# Fitting a minibinder to a snake venom phospholipase

How do we get a small helical protein to hold a surface where greasy and polar groups lie side by side? This site on acidic phospholipase A2 2, from Tropidechis carinatus, mixes tyrosine rings, leucine and methionine with amides and hydroxyls. A binder has to cover the nonpolar patches without stranding polar groups away from water or a partner.

Every structure and every change in binding we discuss is a prediction, and none has been measured.

Here is the target: NLYQFGNMIQCANHGRRPTRHYMDYGCYCGKGGSGTPVDELDRCCQTHDDCYGEAEKLPACNYMMSGPYYNTYSYECNDGELTCKDNNDECKAFICNCDRTAAICFARAPYNDANWNIDTKTRC

And here is our 70-residue starting binder: NILTFEQLLIVISKMMIDYKLKYGGDPDSPVLTDEDFERLKALIIERGINNYEDAKKLFEEFVRKKKAAQ

Co-folded model of the target and the binder:
Amino acid sequence: NLYQFGNMIQCANHGRRPTRHYMDYGCYCGKGGSGTPVDELDRCCQTHDDCYGEAEKLPACNYMMSGPYYNTYSYECNDGELTCKDNNDECKAFICNCDRTAAICFARAPYNDANWNIDTKTRC
Amino acid sequence: NILTFEQLLIVISKMMIDYKLKYGGDPDSPVLTDEDFERLKALIIERGINNYEDAKKLFEEFVRKKKAAQ
């Protein structure tokens, strides 16, 4: 679920950058999007958005509240290392991997303050 | 303004993360769990919450009640 994803972001960056900094960045981070991603971090967000789109189409994600925003999966954080646990059903495992991959991507990507809170109507 | 259910979950998740960052380690403050997200999600549906102001009131009430139950 989205609370778990927010905690994964903190896990992967060791709390060095608050999750809120990723909630209104570029064309794709925190607001769904259009256009060409503005940088590497925005590409991480585009990929994550696409991954959630794939989860919504997954036949295994066919039960109540199975959507990527709401489905509660099983994961752990150990010293910045994210693990999706083996006790997830196929739907939860897919969503968990979407979030894990994005959290790791965010931690690697350079953060450019100029790309936070851009005018998506004109620049995307 | 009217928010979608997905927008409300974004709002609630942000409030939960910010609360944890601000009050994590305060012994008088409750620890917010994945189960609490499930409960807040259910309350949004039950109460027909559809805007930021009511979501904020719900979250503040939820935290107060959780603190009182400790």

The binder's first helix runs from the target's Met65, Tyr69 and Tyr70, past Leu2 and Tyr3, toward Pro18. The following loop hydrogen-bonds to target Tyr3, and the second helix to target Gln4 and Thr72. Each trial edits the best binder so far, which we call the parent, and is compared with it.

## The middle of the interface

We begin with p.Lys14Phe/p.Phe37Trp, and predicted affinity falls sharply. In the parent, Lys14 lies against target Arg20 and Met23, and Phe37, on the second helix, against target Asn1 and Tyr3. The edited binder cannot be placed reliably, so crowding by the bulkier rings is only a guess.

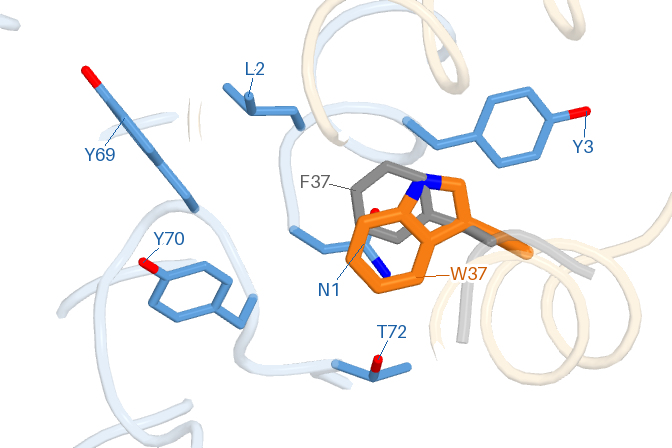
Here p.Phe37Trp appears near target Asn1, Tyr3 and Tyr70, with the old side chain gray, the new one orange and target residues blue. Throughout, dashed lines are the polar contacts of just the one model drawn; a bond that most other predictions lack is treated as absent in the text.

Next comes p.Ser13Leu/p.Ile45Val, and predicted affinity rises sharply. Midway along the first helix, Ser13 touches target Leu2; its replacement meets target Asn1 and Tyr70. The binder shifts, bringing Glu6 and Ile10 onto target Tyr70 and Leu9 onto target Met65, while position 45 loses its faint touch on that methionine. Leucine plausibly suits the aromatic surface better than a small hydroxyl, though the edits are not separated. Both carry forward.

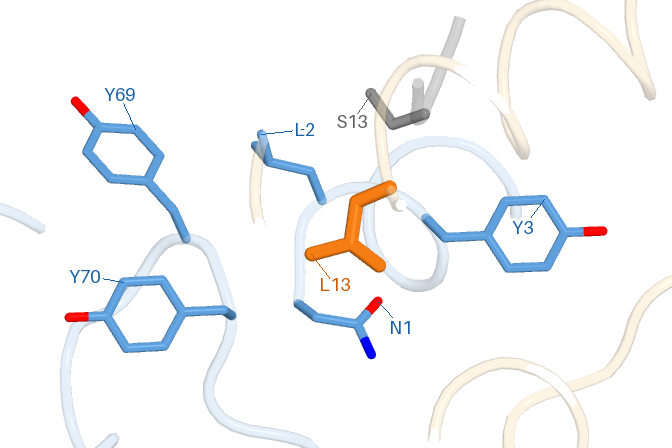
This is p.Ser13Leu beside target Asn1, Leu2 and Tyr70.

With p.Leu13Asn/p.Met15Phe, predicted affinity falls steeply. An amide replaces the leucine covering target Asn1 and Tyr70, whereas the parent's Met15 has no lasting target contact. Lost nonpolar packing could be responsible, but we have no trustworthy new arrangement to inspect.

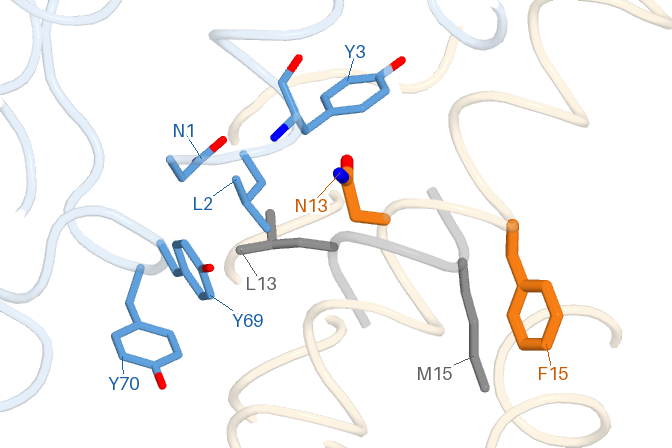
We see p.Leu13Asn/p.Met15Phe with target Asn1, Tyr3 and Tyr70.

The trial p.Leu9Trp/p.Glu38Thr brings a large fall in predicted affinity. The parent's Leu9 rests on target Met65 and Tyr70, and its Glu38 hydrogen-bonds to target Thr72. Tryptophan may be too big, or threonine too short; the modelled complex is too uncertain to say.

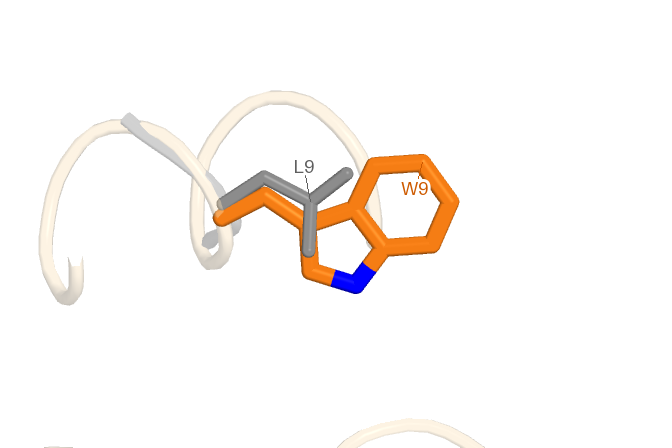
For p.Leu9Trp, the old binder is overlaid on the new pose, with no target residue near enough to draw.

## Around the target's N-terminal helix

Now take p.Glu6Lys/p.Ile17Leu: predicted affinity falls. Binder position 6 keeps target Tyr70 and adds Met65, while position 17 keeps target Tyr3 but trades Leu2 for Gly6 and Met23. Elsewhere, binder Leu9 leaves target Met65, Ile10 leaves target Tyr70, and Glu38 loses its hydrogen bond. The new contacts apparently fail to repay those losses.

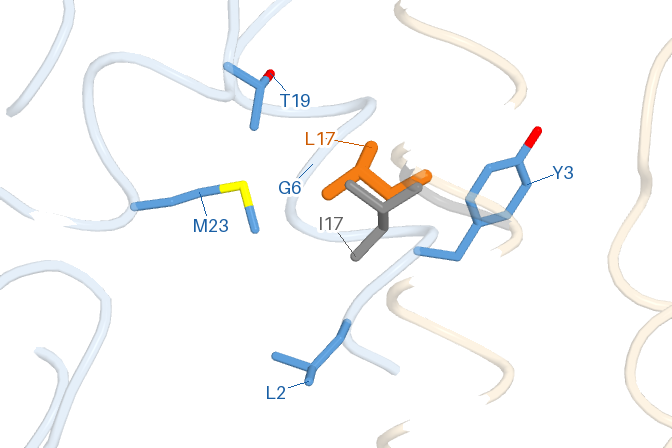
The edit p.Ile17Leu is shown among target Leu2, Tyr3, Gly6 and Met23.

For p.Met16Phe/p.Leu32Met, the fall in predicted affinity is large. Binder position 16 still lies on target Tyr3, and loop position 32 keeps its backbone hydrogen bond to that residue, so the local contacts explain little. Farther off, binder Leu13 gains target Leu2 and Tyr3, but Leu9 and Ile10 again lose target Met65 and Tyr70, respectively.

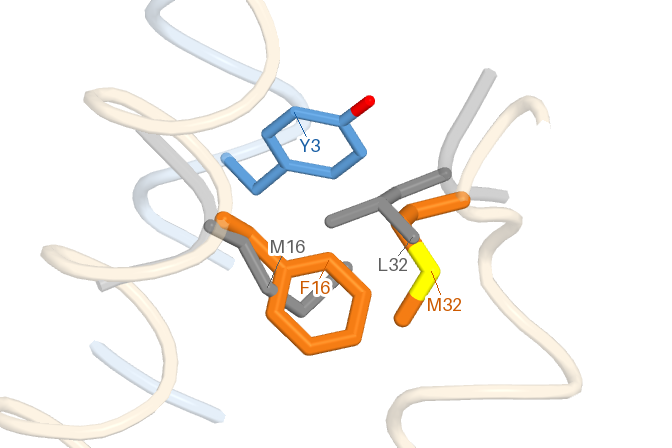
Target Tyr3 is drawn with p.Met16Phe/p.Leu32Met.

After p.Leu21Tyr/p.Asp34Ser, predicted affinity is about unchanged. The tyrosine keeps leucine's contact with target Arg20 and adds Pro18, while binder Asp18 forms a salt bridge to that arginine. On the second helix, serine gives up aspartate's hydrogen bond to target Gln4. Gain and loss may cancel, and we keep the parent.

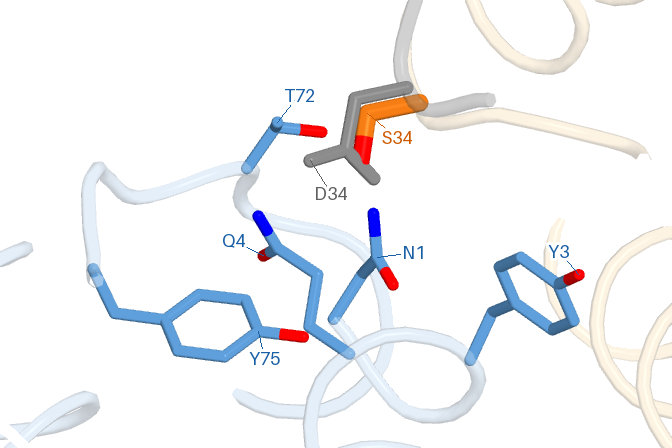
Here is p.Asp34Ser near target Asn1, Gln4 and Thr72.

Under p.Val11Leu/p.Tyr52Glu, predicted affinity holds roughly level. These positions, on the first and third helices, make no regular target contact before or after. Binder Leu9 slips off target Met65, so losing that contact need not be costly. The parent stays.

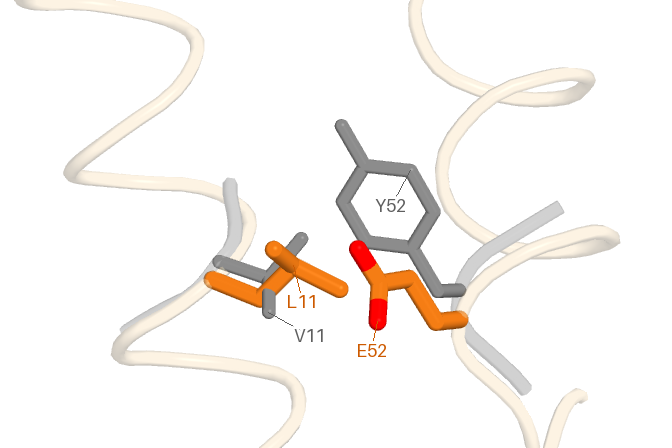
No target residue is close enough to draw beside p.Val11Leu/p.Tyr52Glu.

We turn to p.Leu21Arg/p.Phe37Ile, where predicted affinity falls a long way. The parent's Leu21 leans on target Arg20, and its Phe37 only grazes target Asn1, Tyr70 and Thr72. Two arginines might repel, or the lost ring might support the binder's fold, but no dependable pose emerges to test either idea.

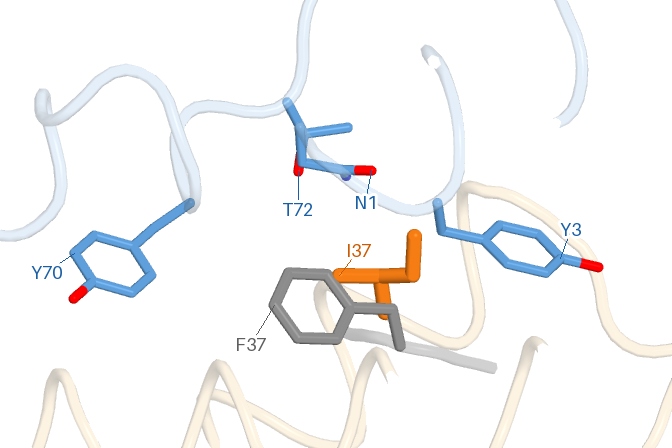
This view shows p.Phe37Ile with target Asn1, Tyr3, Tyr70 and Thr72.

With p.Met16Leu/p.Ile17Phe, predicted affinity falls heavily. Binder position 16 stays on target Tyr3. Where Ile17 covers target Leu2 and Tyr3, phenylalanine spreads across Tyr3, Gly6, Asn7, Gln10 and Thr19. The binder moves, and its Phe5 and Leu9 leave target Met65. Perhaps the ring levers the helix out of place; touching more residues need not mean fitting better.

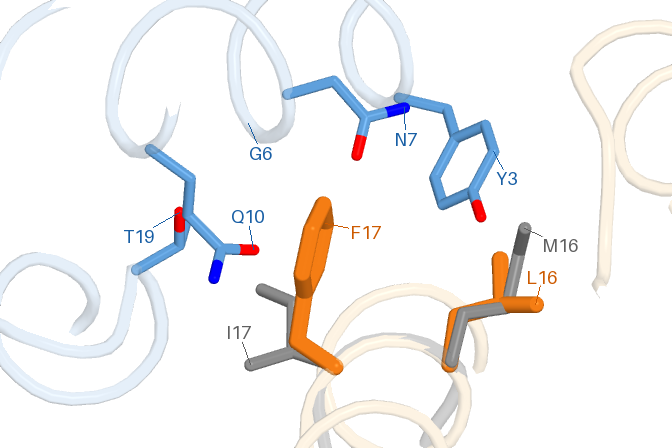
The old binder is overlaid on the new pose for p.Met16Leu/p.Ile17Phe, near target Tyr3, Asn7 and Gln10.

## The first helix and the loop beyond it

The pair p.Leu13Ser/p.Ser29Ala makes predicted affinity fall sharply. Binder position 13 abandons target Asn1 and Tyr70 for Leu2, and the pose shifts, undoing the packing that Glu6, Leu9 and Ile10 gained earlier. Loop position 29 has no steady target partner in either form. This fits a need for leucine at 13, without isolating it.

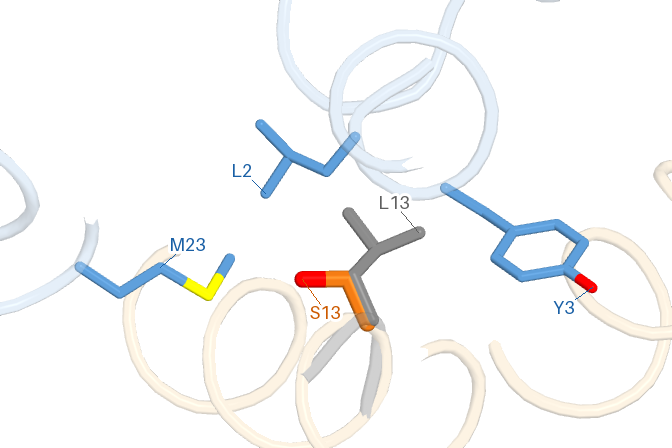
Target Leu2, Tyr3 and Met23 accompany p.Leu13Ser, with the old binder superimposed on the new pose.

Consider p.Ser29Ala/p.Phe62Tyr: predicted affinity again falls sharply. Neither position engages the target consistently, before or after, and binder Lys41 even gains target Met65, so contacts leave this unexplained. The loop or third helix may be disturbed. Notice that the shared p.Ser29Ala could also have contributed to the previous fall.

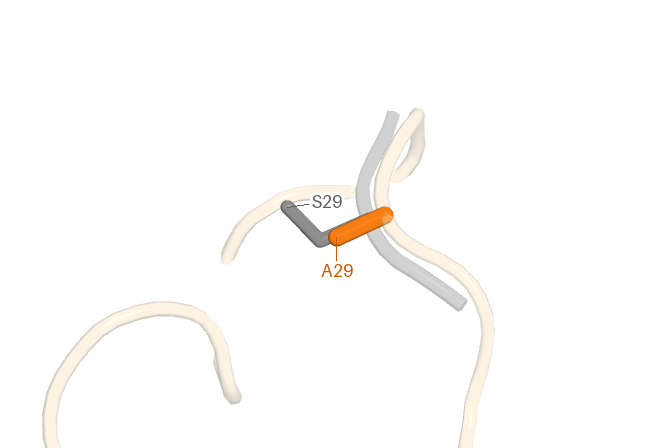
We see p.Ser29Ala, with no target residue within drawing range.

With p.Lys14Leu/p.Leu21Met, predicted affinity rises slightly. The parent's Lys14 has no settled target contact, whereas leucine brushes target Leu2 and Met23. Methionine at 21 preserves the packing against target Arg20. A little extra nonpolar burial might explain the gain, and both edits enter the parent.

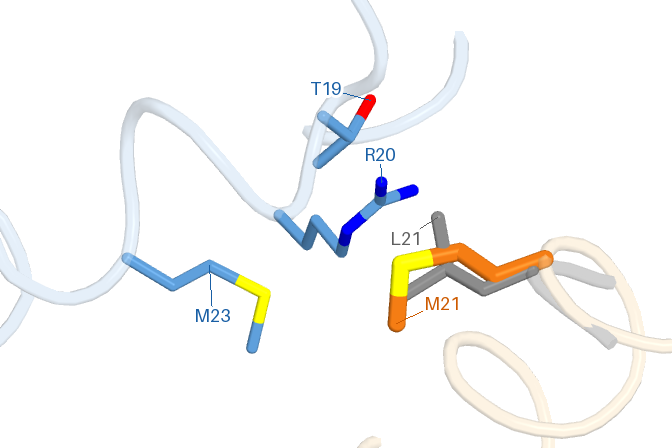
Here p.Leu21Met sits by target Thr19, Arg20 and Met23.

## The rim of the interface

On making p.Lys20Tyr/p.Asp34Ser, we see predicted affinity fall. Binder Lys20 lays its chain on target Tyr3 and hydrogen-bonds to Asn7; tyrosine does neither, touching target Gln10 instead. Serine at 34 keeps a hydrogen bond to target Gln4 but loses packing there and on Thr72. Since p.Asp34Ser appeared earlier in a neutral pair, suspicion leans toward the loss of lysine.

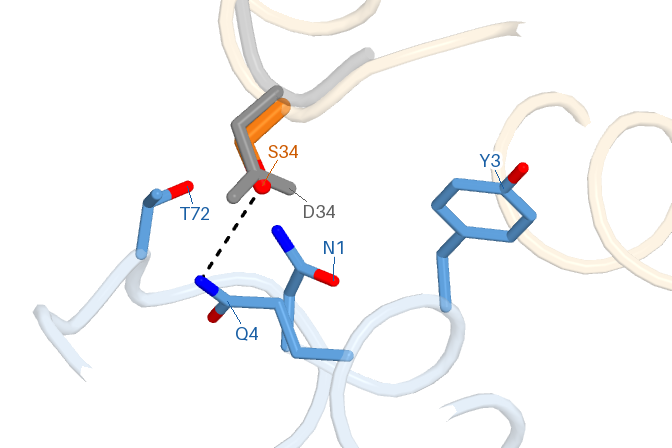
The edit p.Asp34Ser appears with target Asn1, Tyr3, Gln4 and Thr72.

For p.Val45Ile/p.Tyr52Lys, predicted affinity falls a little. Neither position holds the target with its old or new side chain, and binder Phe37 gains target Tyr70. The contacts offer no reason for the dip.

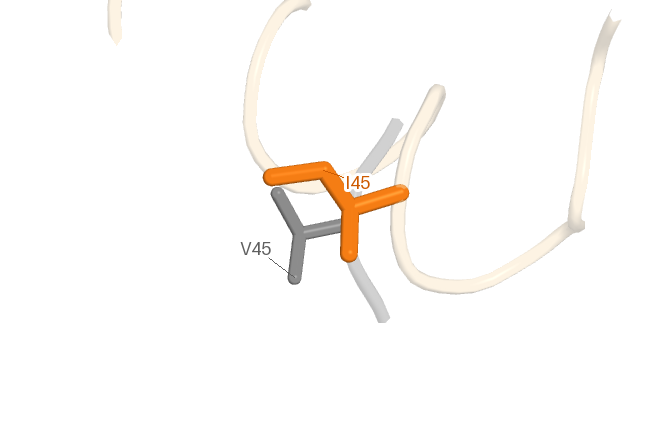
This is p.Val45Ile, too far from the target for any of its residues to be drawn.

Then comes p.Phe5Leu/p.Lys22Glu, and predicted affinity rises. Leucine takes over the ring's contact with target Met65, while binder Phe37 gains target Tyr70 and Lys41 gains target Met65. A smaller residue at 5 may let the second helix settle closer. Position 22 has no persistent target contact either way, though reversing its charge could matter. We carry both forward.

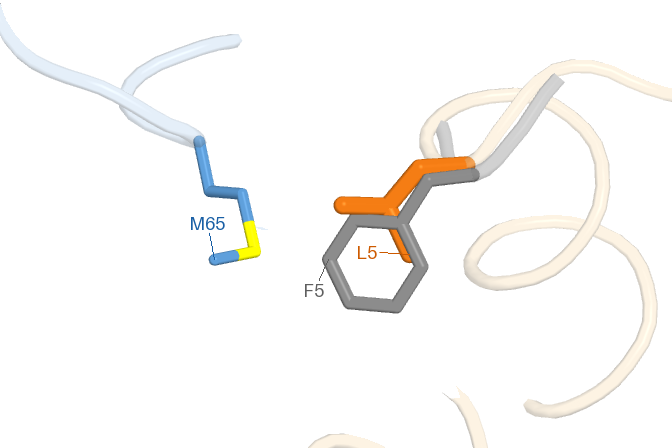
Target Met65 is shown beside p.Phe5Leu.

The edits p.Val11Pro/p.Glu22Lys give a slight fall in predicted affinity. Both positions remain without regular target partners, yet binder Leu9 and Lys41 lose target Met65, and Ile10 loses target Tyr70, despite gains elsewhere. Proline may distort the helix, since it cannot donate a backbone hydrogen bond, but the restored positive charge is also a candidate.

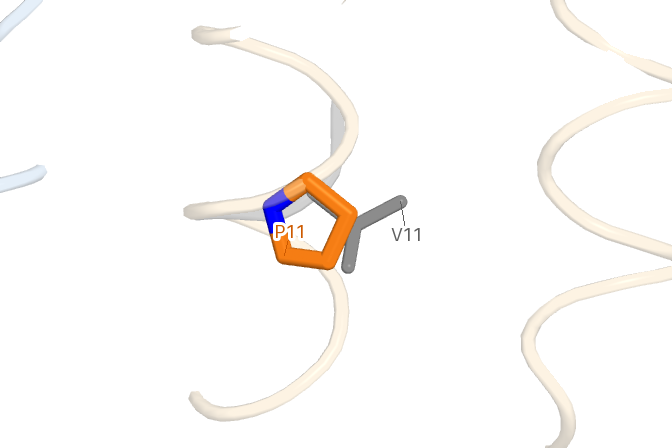
Here is p.Val11Pro, with no target residue near enough to show.

## The surface around target Arg20

With p.Glu6Lys/p.Met21Asp, predicted affinity barely moves. Binder Met21 simply rests on target Arg20; aspartate forms a salt bridge with it, hydrogen-bonds to the backbone of target Thr19 and Arg20, and packs against Pro18 and Thr19. Binder Lys6 adds target Met65 alongside Tyr70. However, binder Leu9 and Lys41 lose that methionine and Phe37 loses that tyrosine, possibly offsetting the gains. The parent stands.

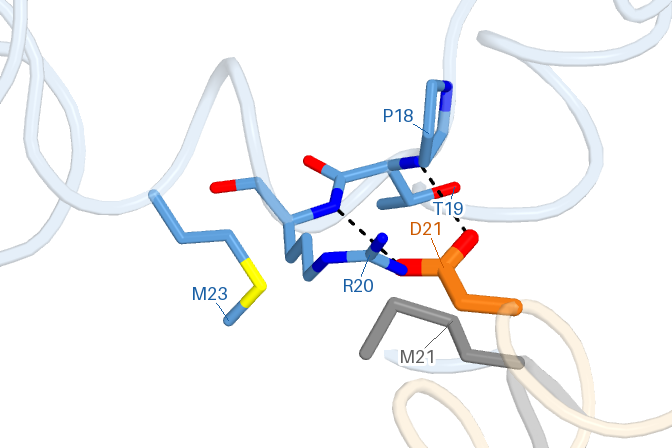
We see p.Met21Asp among target Pro18, Thr19, Arg20 and Met23.

The trial p.Val11Leu/p.Met21Asp leaves predicted affinity much the same. Position 11 still lacks a steady target contact. Aspartate again exchanges methionine's packing for target Pro18, Thr19 and the backbone hydrogen bonds, now without the salt bridge, while binder Phe37 and Lys41 lose their packing. Stripping water from a carboxylate may cost what those bonds return. Neither edit is kept.

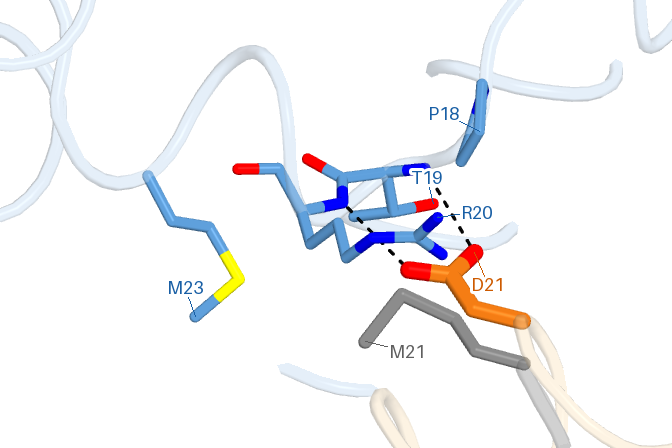
Target Pro18, Thr19, Arg20 and Met23 are drawn around p.Met21Asp.

## The whole interface

Our best design carries p.Phe5Leu/p.Ser13Leu/p.Lys14Leu/p.Leu21Met/p.Lys22Glu/p.Ile45Val. Its predicted affinity is far above that of the start, and its interface is modelled with confidence.

Its sequence is: NILTLEQLLIVILLMMIDYKMEYGGDPDSPVLTDEDFERLKALIVERGINNYEDAKKLFEEFVRKKKAAQ

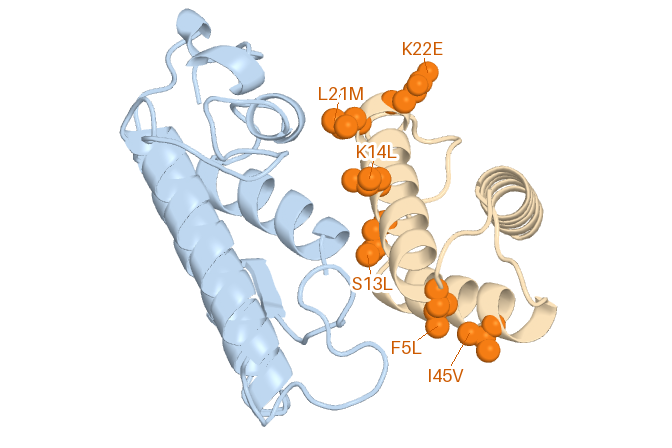
The final complex shows the target in pale blue and the binder in pale orange, with side chains that differ from the start as orange spheres.

So what does this target want? Our edits come in pairs, so preferences at single positions remain inferences. The predictions favor a stripe of medium-sized nonpolar side chains along the binder's first helix. Leu5, Leu9 and Ile10 cover the target's Met65, Tyr69 and Tyr70 patch, Leu13 links target Tyr70 to Asn1 and Leu2, and Met16 and Ile17 cover target Tyr3. From the second helix, Phe37 and Lys41 add packing on target Tyr70 and Met65.

Around that stripe, the favored design supplies hydrogen-bond partners: Lys20 for target Asn7, Asp34 for target Gln4, Glu38 for target Thr72, and the Leu32 backbone for target Tyr3. Binder position 21 appears flexible, accommodating leucine, methionine, tyrosine or aspartate, although arginine is suspect beside target Arg20.

The predictions disfavor designs with small or polar residues at binder position 13, bulky rings at 9, 16, 17 or 20, or replacements for Phe37. They also favor care with Ser29 and Phe62, since edits to residues with no steady hold on the target can still bring a large fall in predicted affinity.